# Substitutions in a minibinder against an ABM domain-containing protein

The target is an ABM domain-containing protein from leotiomyceta.

Target sequence: MVYTIVVHLYAKPEAEAISKLKAKLVEASQVYSKDKETLSWFVMQDTSDERKFTIVERYLKESSQTYHLNNPYWKTFDPYVLPLLDAPMDLRRFEEMDTAQPGLAGKGPHVHEDSLDDTTVSSMYKDAE

Starting binder: GPKIPKDKADKAAKIAKEIKEMYKKEKDPKEGRKLTEMHLQMWLQRRFPEKSAKYLLKKLMSQ

Modelled complex:
């Protein structure tokens, strides 16, 4: 079962802290996305509060996080980021629920095949009136 | 107290030392200690069960 970690970060109010955090998170996403058995490691900034950032880490299974934890990049990332924060990181752990429809196995929990297929999308919206 | 394998406890002690070294250049000693504790807490939270992480944090910060 896919193992997901969601991390919320709150930057210091200075524009330089926000800018540095944003750039470092982009770099970290590029580095950590390559870790073995890491499905994705992506970063987001809140649309209303530029100080708020979120990391979503998705691993093939819970034990897969070990490959990420053994990446020595944390020795660069962690001491760079922590001084830029105005609060401790908020980290939560999840098991992704299986949202695949019967007969659509292999589509994953976050991709609906209909949105990628013109013929299926058309039939989906026939009754939208 | 929580049962923590000796090899894992020894690694945590080594890492705590490295983290302390990362922040010794901070001009404000209070800021350096705050960053050290935040960093060590985050490192432990990802690698140990909650009770073990709290125990190790308290022990290693007192050294």

Every structure and binding outcome described here is a computational prediction, not a measurement.

## H39E and K54E

Which direction does predicted binding move with H39E and K54E?

Result: Downward, so the starting binder remains the baseline. In binder helix 2, His39 rests against target Trp74, Asp78 and Leu82. Glu39 keeps only Leu82, and the binder shifts position, perhaps because Asp78 repels the new negative charge. Binder position 54, in helix 3, makes no lasting contact either way.

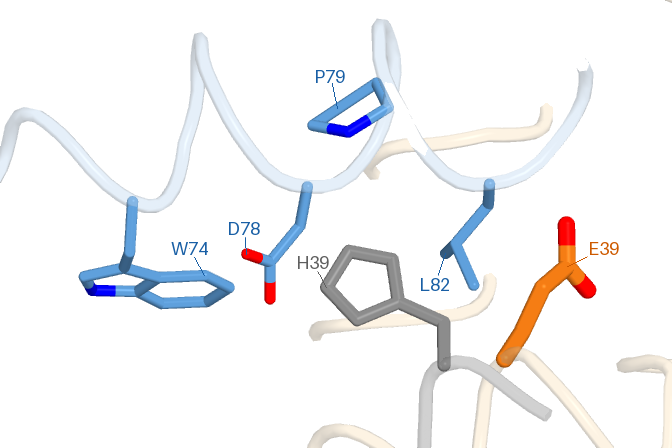
H39E near target Trp74, Asp78, Pro79 and Leu82, with the old side chain gray, the new one orange and target residues blue. These views use one predicted model apiece and draw its polar contacts as dashes; only those that persist from model to model count as bonds in the text.

## M22Y and R46Q

Do M22Y and R46Q improve predicted binding, or are they a liability?

Result: Neither; they are neutral and are not kept. In binder helix 1, Tyr22 retains methionine's contact with target Pro79 but loses Lys75. In helix 2, Gln46 gives up arginine's salt bridge to target Glu57 and its packing against Leu69 and Leu91. New backbone hydrogen bonds to target Gln65 and Arg93 may compensate.

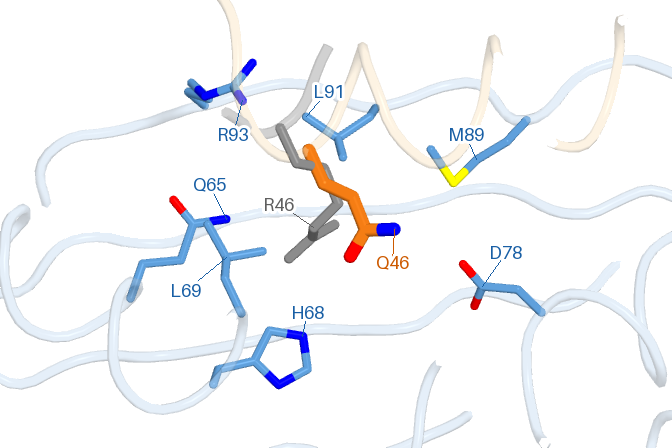
R46Q among target Gln65, Leu69, Leu91 and Arg93.

## I15K and K20R

If you try I15K and K20R, what outcome for binding do you anticipate?

Result: A predicted decline. Ile15, in binder helix 1, lies against target Trp74, whereas Lys15 only grazes it. A charged side chain is probably a poorer partner for that aromatic ring. Binder position 20 has no regular contact before or after.

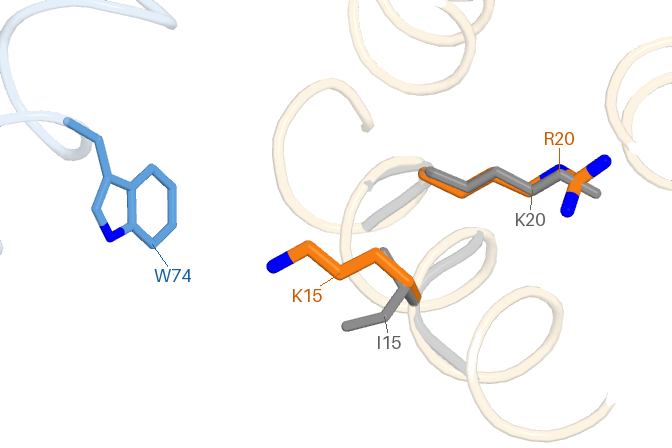
I15K and K20R with target Trp74, the old binder overlaid on the new pose.

## I15V and R47S

Is the I15V and R47S candidate worth pursuing?

Result: Not for binding, which is predicted to be about unchanged, so the baseline stands. Binder Val15 preserves the contact with target Trp74. In helix 2, Arg47 packs against target Leu69 and hydrogen-bonds to its backbone, but the short Ser47 hardly reaches it. Gains elsewhere may offset this: binder Lys11 bonds to target Asn70, and binder Ile19 and Met22 meet Trp74.

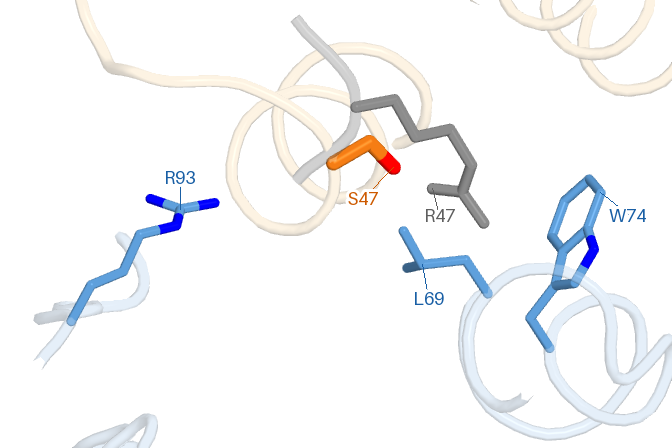
R47S beside target Leu69, Trp74 and Arg93.

## E31I and R47H

Which way does modelled binding move with E31I and R47H?

Result: Downward. Binder His47 still meets target Leu69 but lacks arginine's hydrogen bond to its backbone. Also in helix 2, Ile31 loses glutamate's faint contact with target Lys12. Binder Met22 and Tyr23 leave target Pro79 as well, so the cost may be spread across the interface.

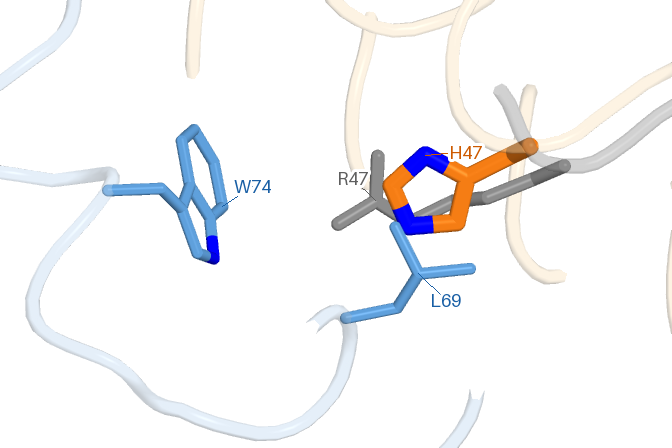
R47H beside target Leu69 and Trp74.

## Y23F and E31D

Are Y23F and E31D expected to improve binding or to be a liability?

Result: Neither; the pair is neutral and the baseline stays. Phe23, in binder helix 1, loses tyrosine's contact with target Pro79, and binder Asp31 no longer brushes target Lys12. This suggests that neither contact is essential, although binder His39 now reaches Pro79 and may fill in.

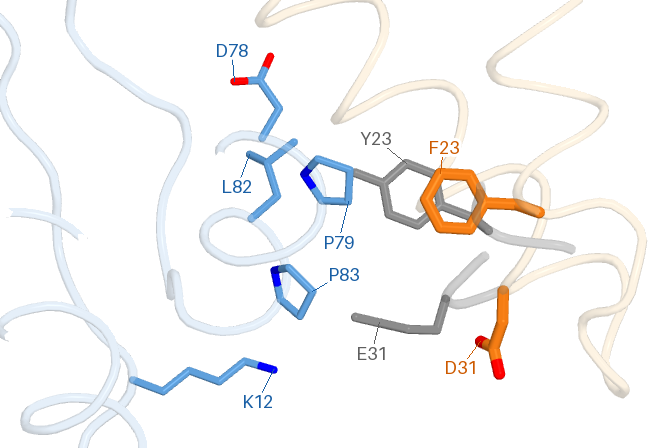
Y23F and E31D with target Lys12, Pro79, Leu82 and Pro83.

## M42A and R46M

What would you anticipate for binding with M42A and R46M?

Result: A computed decline. Met42, in binder helix 2, spans target Asp78, Leu82 and Met89, and the small Ala42 loses Asp78. Binder Met46 lies against target Leu69, Met89 and Leu91 and gains backbone hydrogen bonds, but cannot form the salt bridge to Glu57. Lost bulk, lost charge or both could be responsible.

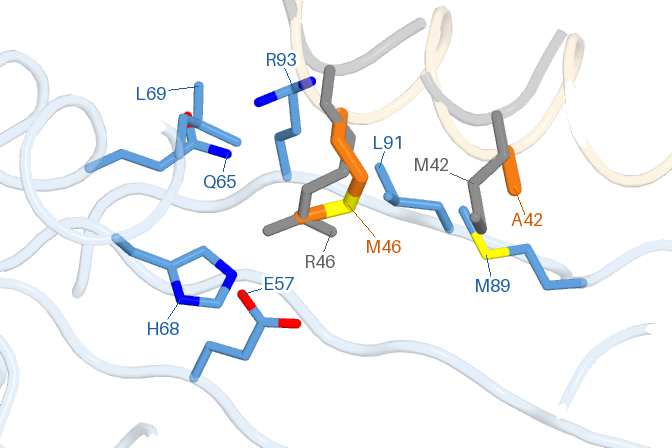
R46M and M42A among target Glu57, Leu69, Met89 and Leu91.

## Y23I and R47I

Is the candidate with Y23I and R47I worth pursuing for binding?

Result: No, it is predicted to bind worse. Binder Ile23 loses target Pro79, while binder Ile47 keeps the packing against target Leu69 without the hydrogen bond. Losing Pro79 is tolerated in the Y23F candidate, which casts suspicion on Ile47 without isolating it.

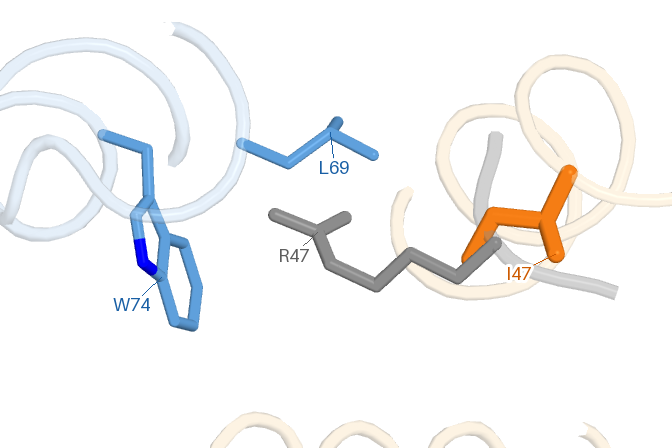
R47I beside target Leu69 and Trp74.

## M22D and M42R

In which direction do M22D and M42R move predicted binding?

Result: Nowhere; it stays flat, and neither is kept. Binder Asp22 loses methionine's contacts with target Lys75 and Pro79. Binder Arg42 leaves target Leu82 but stays against Asp78 and Met89 and adds a salt bridge to Asp78. Its long chain may stand in for methionine while the charge pair offsets the losses.

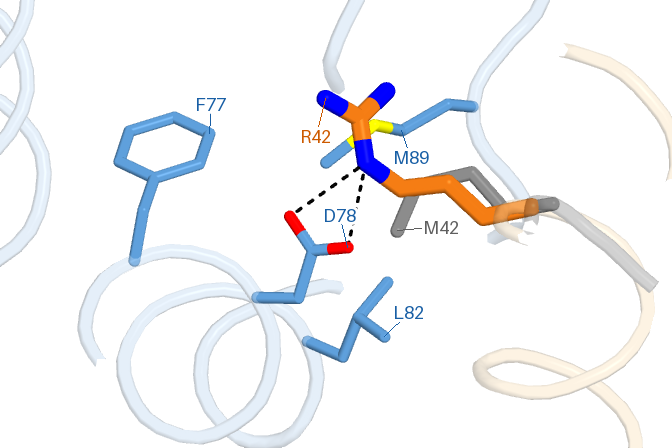
M42R among target Phe77, Asp78, Leu82 and Met89.

## H39V and R47D

Do H39V and R47D help modelled binding, or are they a liability?

Result: They are a large liability. The binder cannot be placed reliably, so there are no new contacts to interpret. In the baseline, binder His39 meets target Trp74, Asp78 and Leu82, and binder Arg47 holds target Leu69. Aspartate's side chain cannot donate arginine's hydrogen bond, and disturbing both sites may remove too much support.

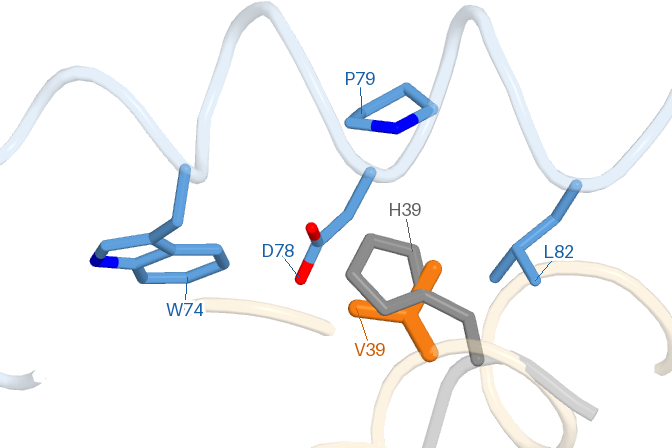
H39V with target Trp74, Asp78, Pro79 and Leu82.

## H39Q and F48V

If you put H39Q and F48V into the binder, what do you expect for binding?

Result: A predicted improvement, and this candidate becomes the baseline. Binder Gln39 trades histidine's contacts with target Trp74 and Asp78 for Pro79, keeping Leu82. Uncharged and flexible, glutamine may fit this helical surface more easily. Val48, in a binder loop, just brushes target Arg93, where Phe48 has no lasting contact. Binder Met38 gains target Leu82 and binder Gln45 bonds to the backbone of target Met89, although binder Arg46 loses its bridge to Glu57.

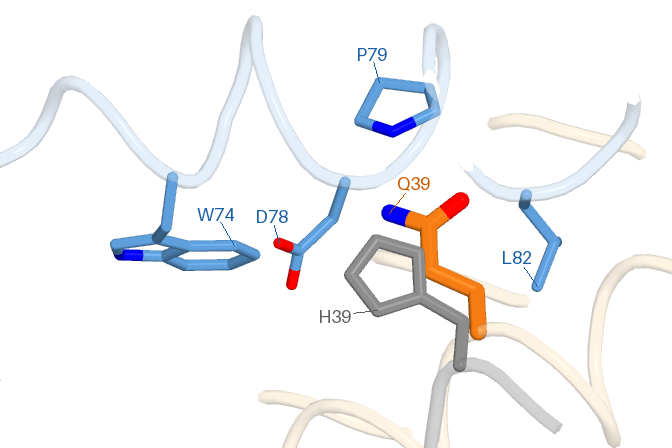
H39Q near target Trp74, Asp78, Pro79 and Leu82.

## M42Y and R46K

Are M42Y and R46K worth pursuing on the new baseline?

Result: No, the candidate is expected to bind worse. Binder Tyr42 keeps target Asp78 and Met89 and adds Leu91. Binder Lys46 retains the backbone bonds and the contact with target Leu69, but loses the salt bridge that Arg46 makes to Asp78 in this baseline. That loss, or binder Gln45 letting go of target Met89, may outweigh the extra packing.

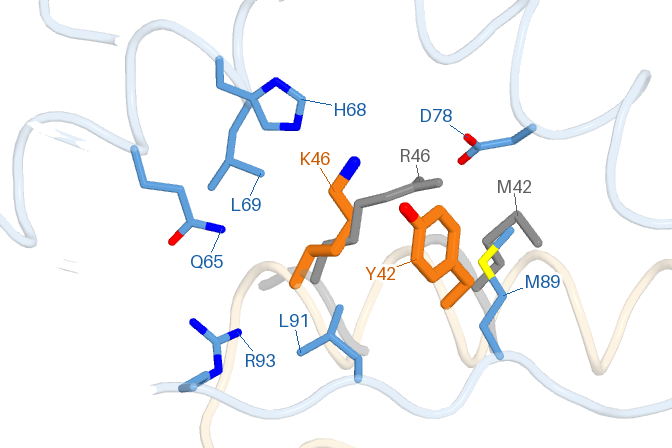
R46K and M42Y among target Leu69, Asp78, Met89 and Leu91.

## M22Q and V48F

Where does computed binding go with M22Q and V48F?

Result: Nowhere; it stays level and the baseline is retained. Binder Met22 has no stable contact in this baseline, and Gln22 only skims target Pro79. Binder Phe48, like valine, grazes target Arg93. Restoring phenylalanine at no evident cost suggests that H39Q drives the earlier gain, though M22Q makes the comparison imperfect.

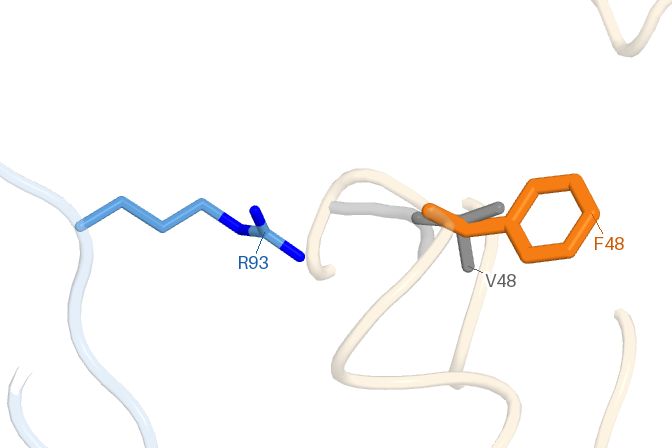
V48F beside target Arg93.

## R46F and R47I

Do R46F and R47I strengthen predicted binding, or are they a liability?

Result: They are a severe liability. Binder Phe46 nestles among target Ile5, Leu69, Met89 and Leu91, but loses the salt bridge to Asp78 and the backbone bond to Arg93. Binder Ile47 loses its hydrogen bond to target Leu69 and most of its packing there. Added hydrophobic contact apparently fails to repay these losses.

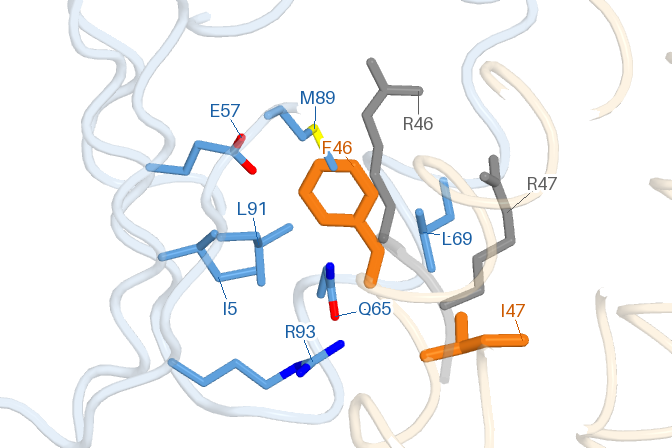
R46F and R47I among target Ile5, Leu69, Met89, Leu91 and Arg93.

## M38V and W43F

What outcome for binding do you anticipate from M38V and W43F?

Result: A large predicted decline. Both positions, in binder helix 2, keep their partners: Val38 meets target Leu82 and Phe43 meets target Trp74. Binder Arg46 slips off target Leu69, but the contacts do little to explain so large a drop. The smaller side chains may simply bury less surface.

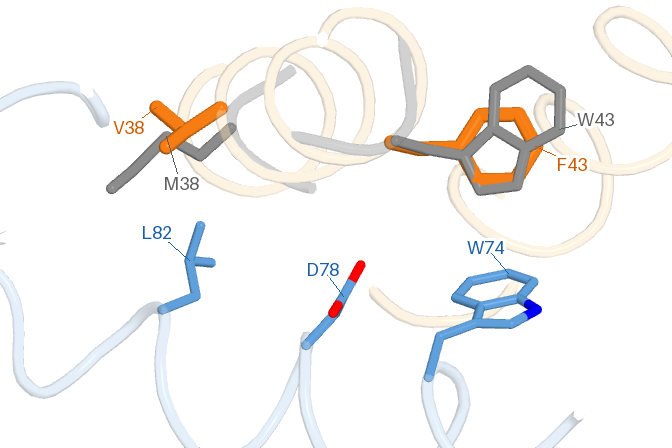
W43F and M38V with target Trp74, Asp78 and Leu82.

## I15V and R47L

Is the I15V and R47L candidate worth pursuing for binding?

Result: Yes, it is predicted to bind far better and becomes the baseline. Binder Val15 stays against target Trp74, while binder Leu47 gives up arginine's hydrogen bond and only skims target Leu69 and Arg93. The gains appear along binder helix 1: Lys11 bonds to target Asn70, Glu18 forms a salt bridge with target Lys75, and Ile19 joins target Trp74.

The smaller valine may let this helix settle closer. Yet the Lys11 and Ile19 contacts also appear in the neutral I15V and R47S candidate, so the benefit may depend on Leu47 or on the changed baseline.

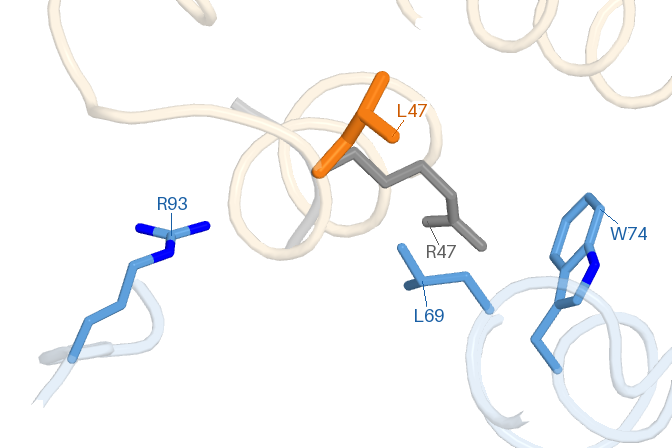
R47L beside target Leu69, Trp74 and Arg93.

## E18I and R46Y

Which direction does predicted binding take with E18I and R46Y?

Result: Downward. Binder Ile18 replaces the salt bridge to target Lys75 with packing against Trp74 and Lys75. Binder Tyr46 keeps the backbone bonds, hydrogen-bonds to target Glu57 and adds Met89 and Leu91, but loses the bridge to Asp78. The charge pairs seem to be worth more than their replacements, though their effects cannot be separated.

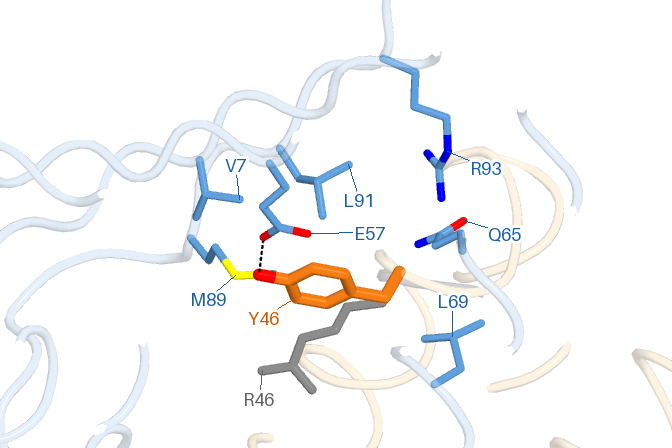
R46Y among target Glu57, Gln65, Leu69, Met89, Leu91 and Arg93.

## M22W and Q39R

Are M22W and Q39R an asset or a liability for modelled binding?

Result: A major liability. Binder Met22 rests against target Trp74 and Lys75 in this baseline, and Trp22 holds neither. Binder Arg39 exchanges glutamine's packing against target Pro79 and Leu82 for glancing contact with Trp74 and Leu82. Either replacement may be too large to lie against this target helix.

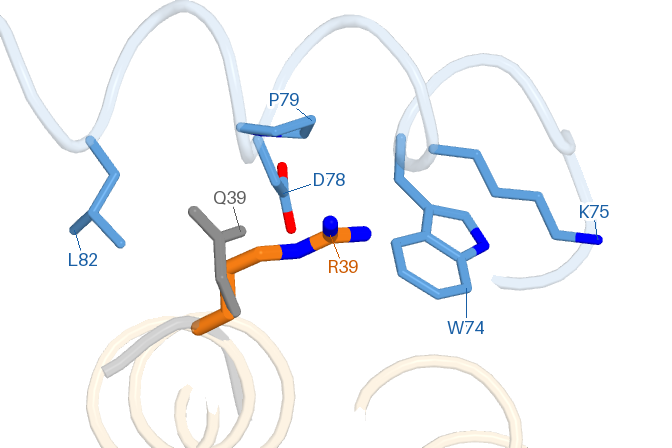
Q39R near target Trp74, Lys75, Asp78, Pro79 and Leu82.

## A16V and Q41R

If you try A16V and Q41R, what do you expect of binding?

Result: Essentially no predicted change, and neither is kept. Binder positions 16, in helix 1, and 41, in helix 2, make no persistent target contact before or after, which probably explains the tolerance.

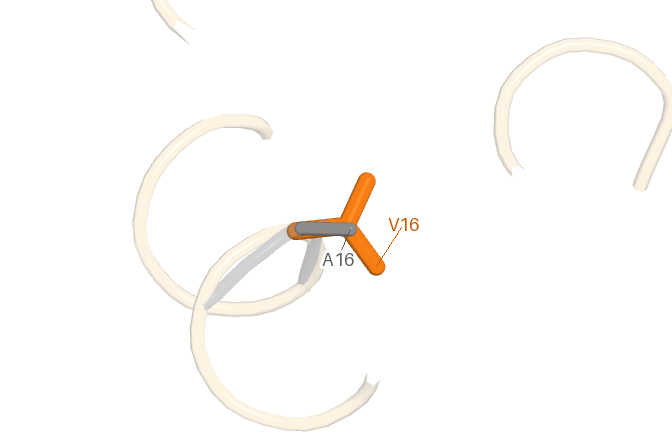
A16V, with no target residue close enough to draw.

## What this target wants from a binder

The best design carries I15V, H39Q, R47L and F48V. It is predicted to bind far better than the starting binder, with a confidently modelled interface.

Final binder: GPKIPKDKADKAAKVAKEIKEMYKKEKDPKEGRKLTEMQLQMWLQRLVPEKSAKYLLKKLMSQ

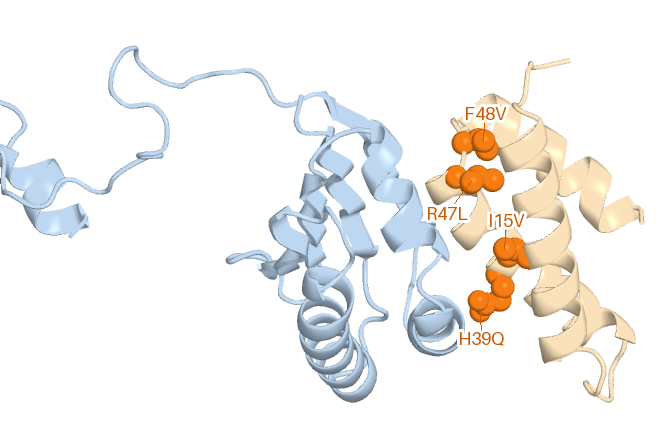
The final complex, with the target pale blue, the binder pale orange and side chains that differ from the start as orange spheres.

The predictions favor a hydrophobic cluster around target Trp74, built from binder Val15, Ile19, Met22 and Trp43. Polar partners flank it: binder Lys11 for target Asn70, and binder Glu18 for target Lys75. Further along, they favor flexible methionines at binder positions 38 and 42 and an uncharged Gln39, which together cover target Asp78, Pro79, Leu82 and Met89.

Binder Gln45, Arg46 and Val48 make backbone hydrogen bonds to target Arg93. Arginine is favored at 46, where it also meets target Leu69 and pairs with Asp78, although glutamine is tolerated in the starting binder. Leucine is favored at 47 alongside Val15, despite making little contact.

Because the substitutions come in pairs, the warnings for individual binder positions are inferences. The predictions disfavor candidates with lysine at 15; glutamate, valine or arginine at 39; alanine or tyrosine at 42; methionine, lysine or an aromatic ring at 46; and histidine, isoleucine or aspartate at 47. They also argue against shrinking Met38 and Trp43 together, and against trading the salt bridges of Glu18 and Arg46 for more hydrophobic packing.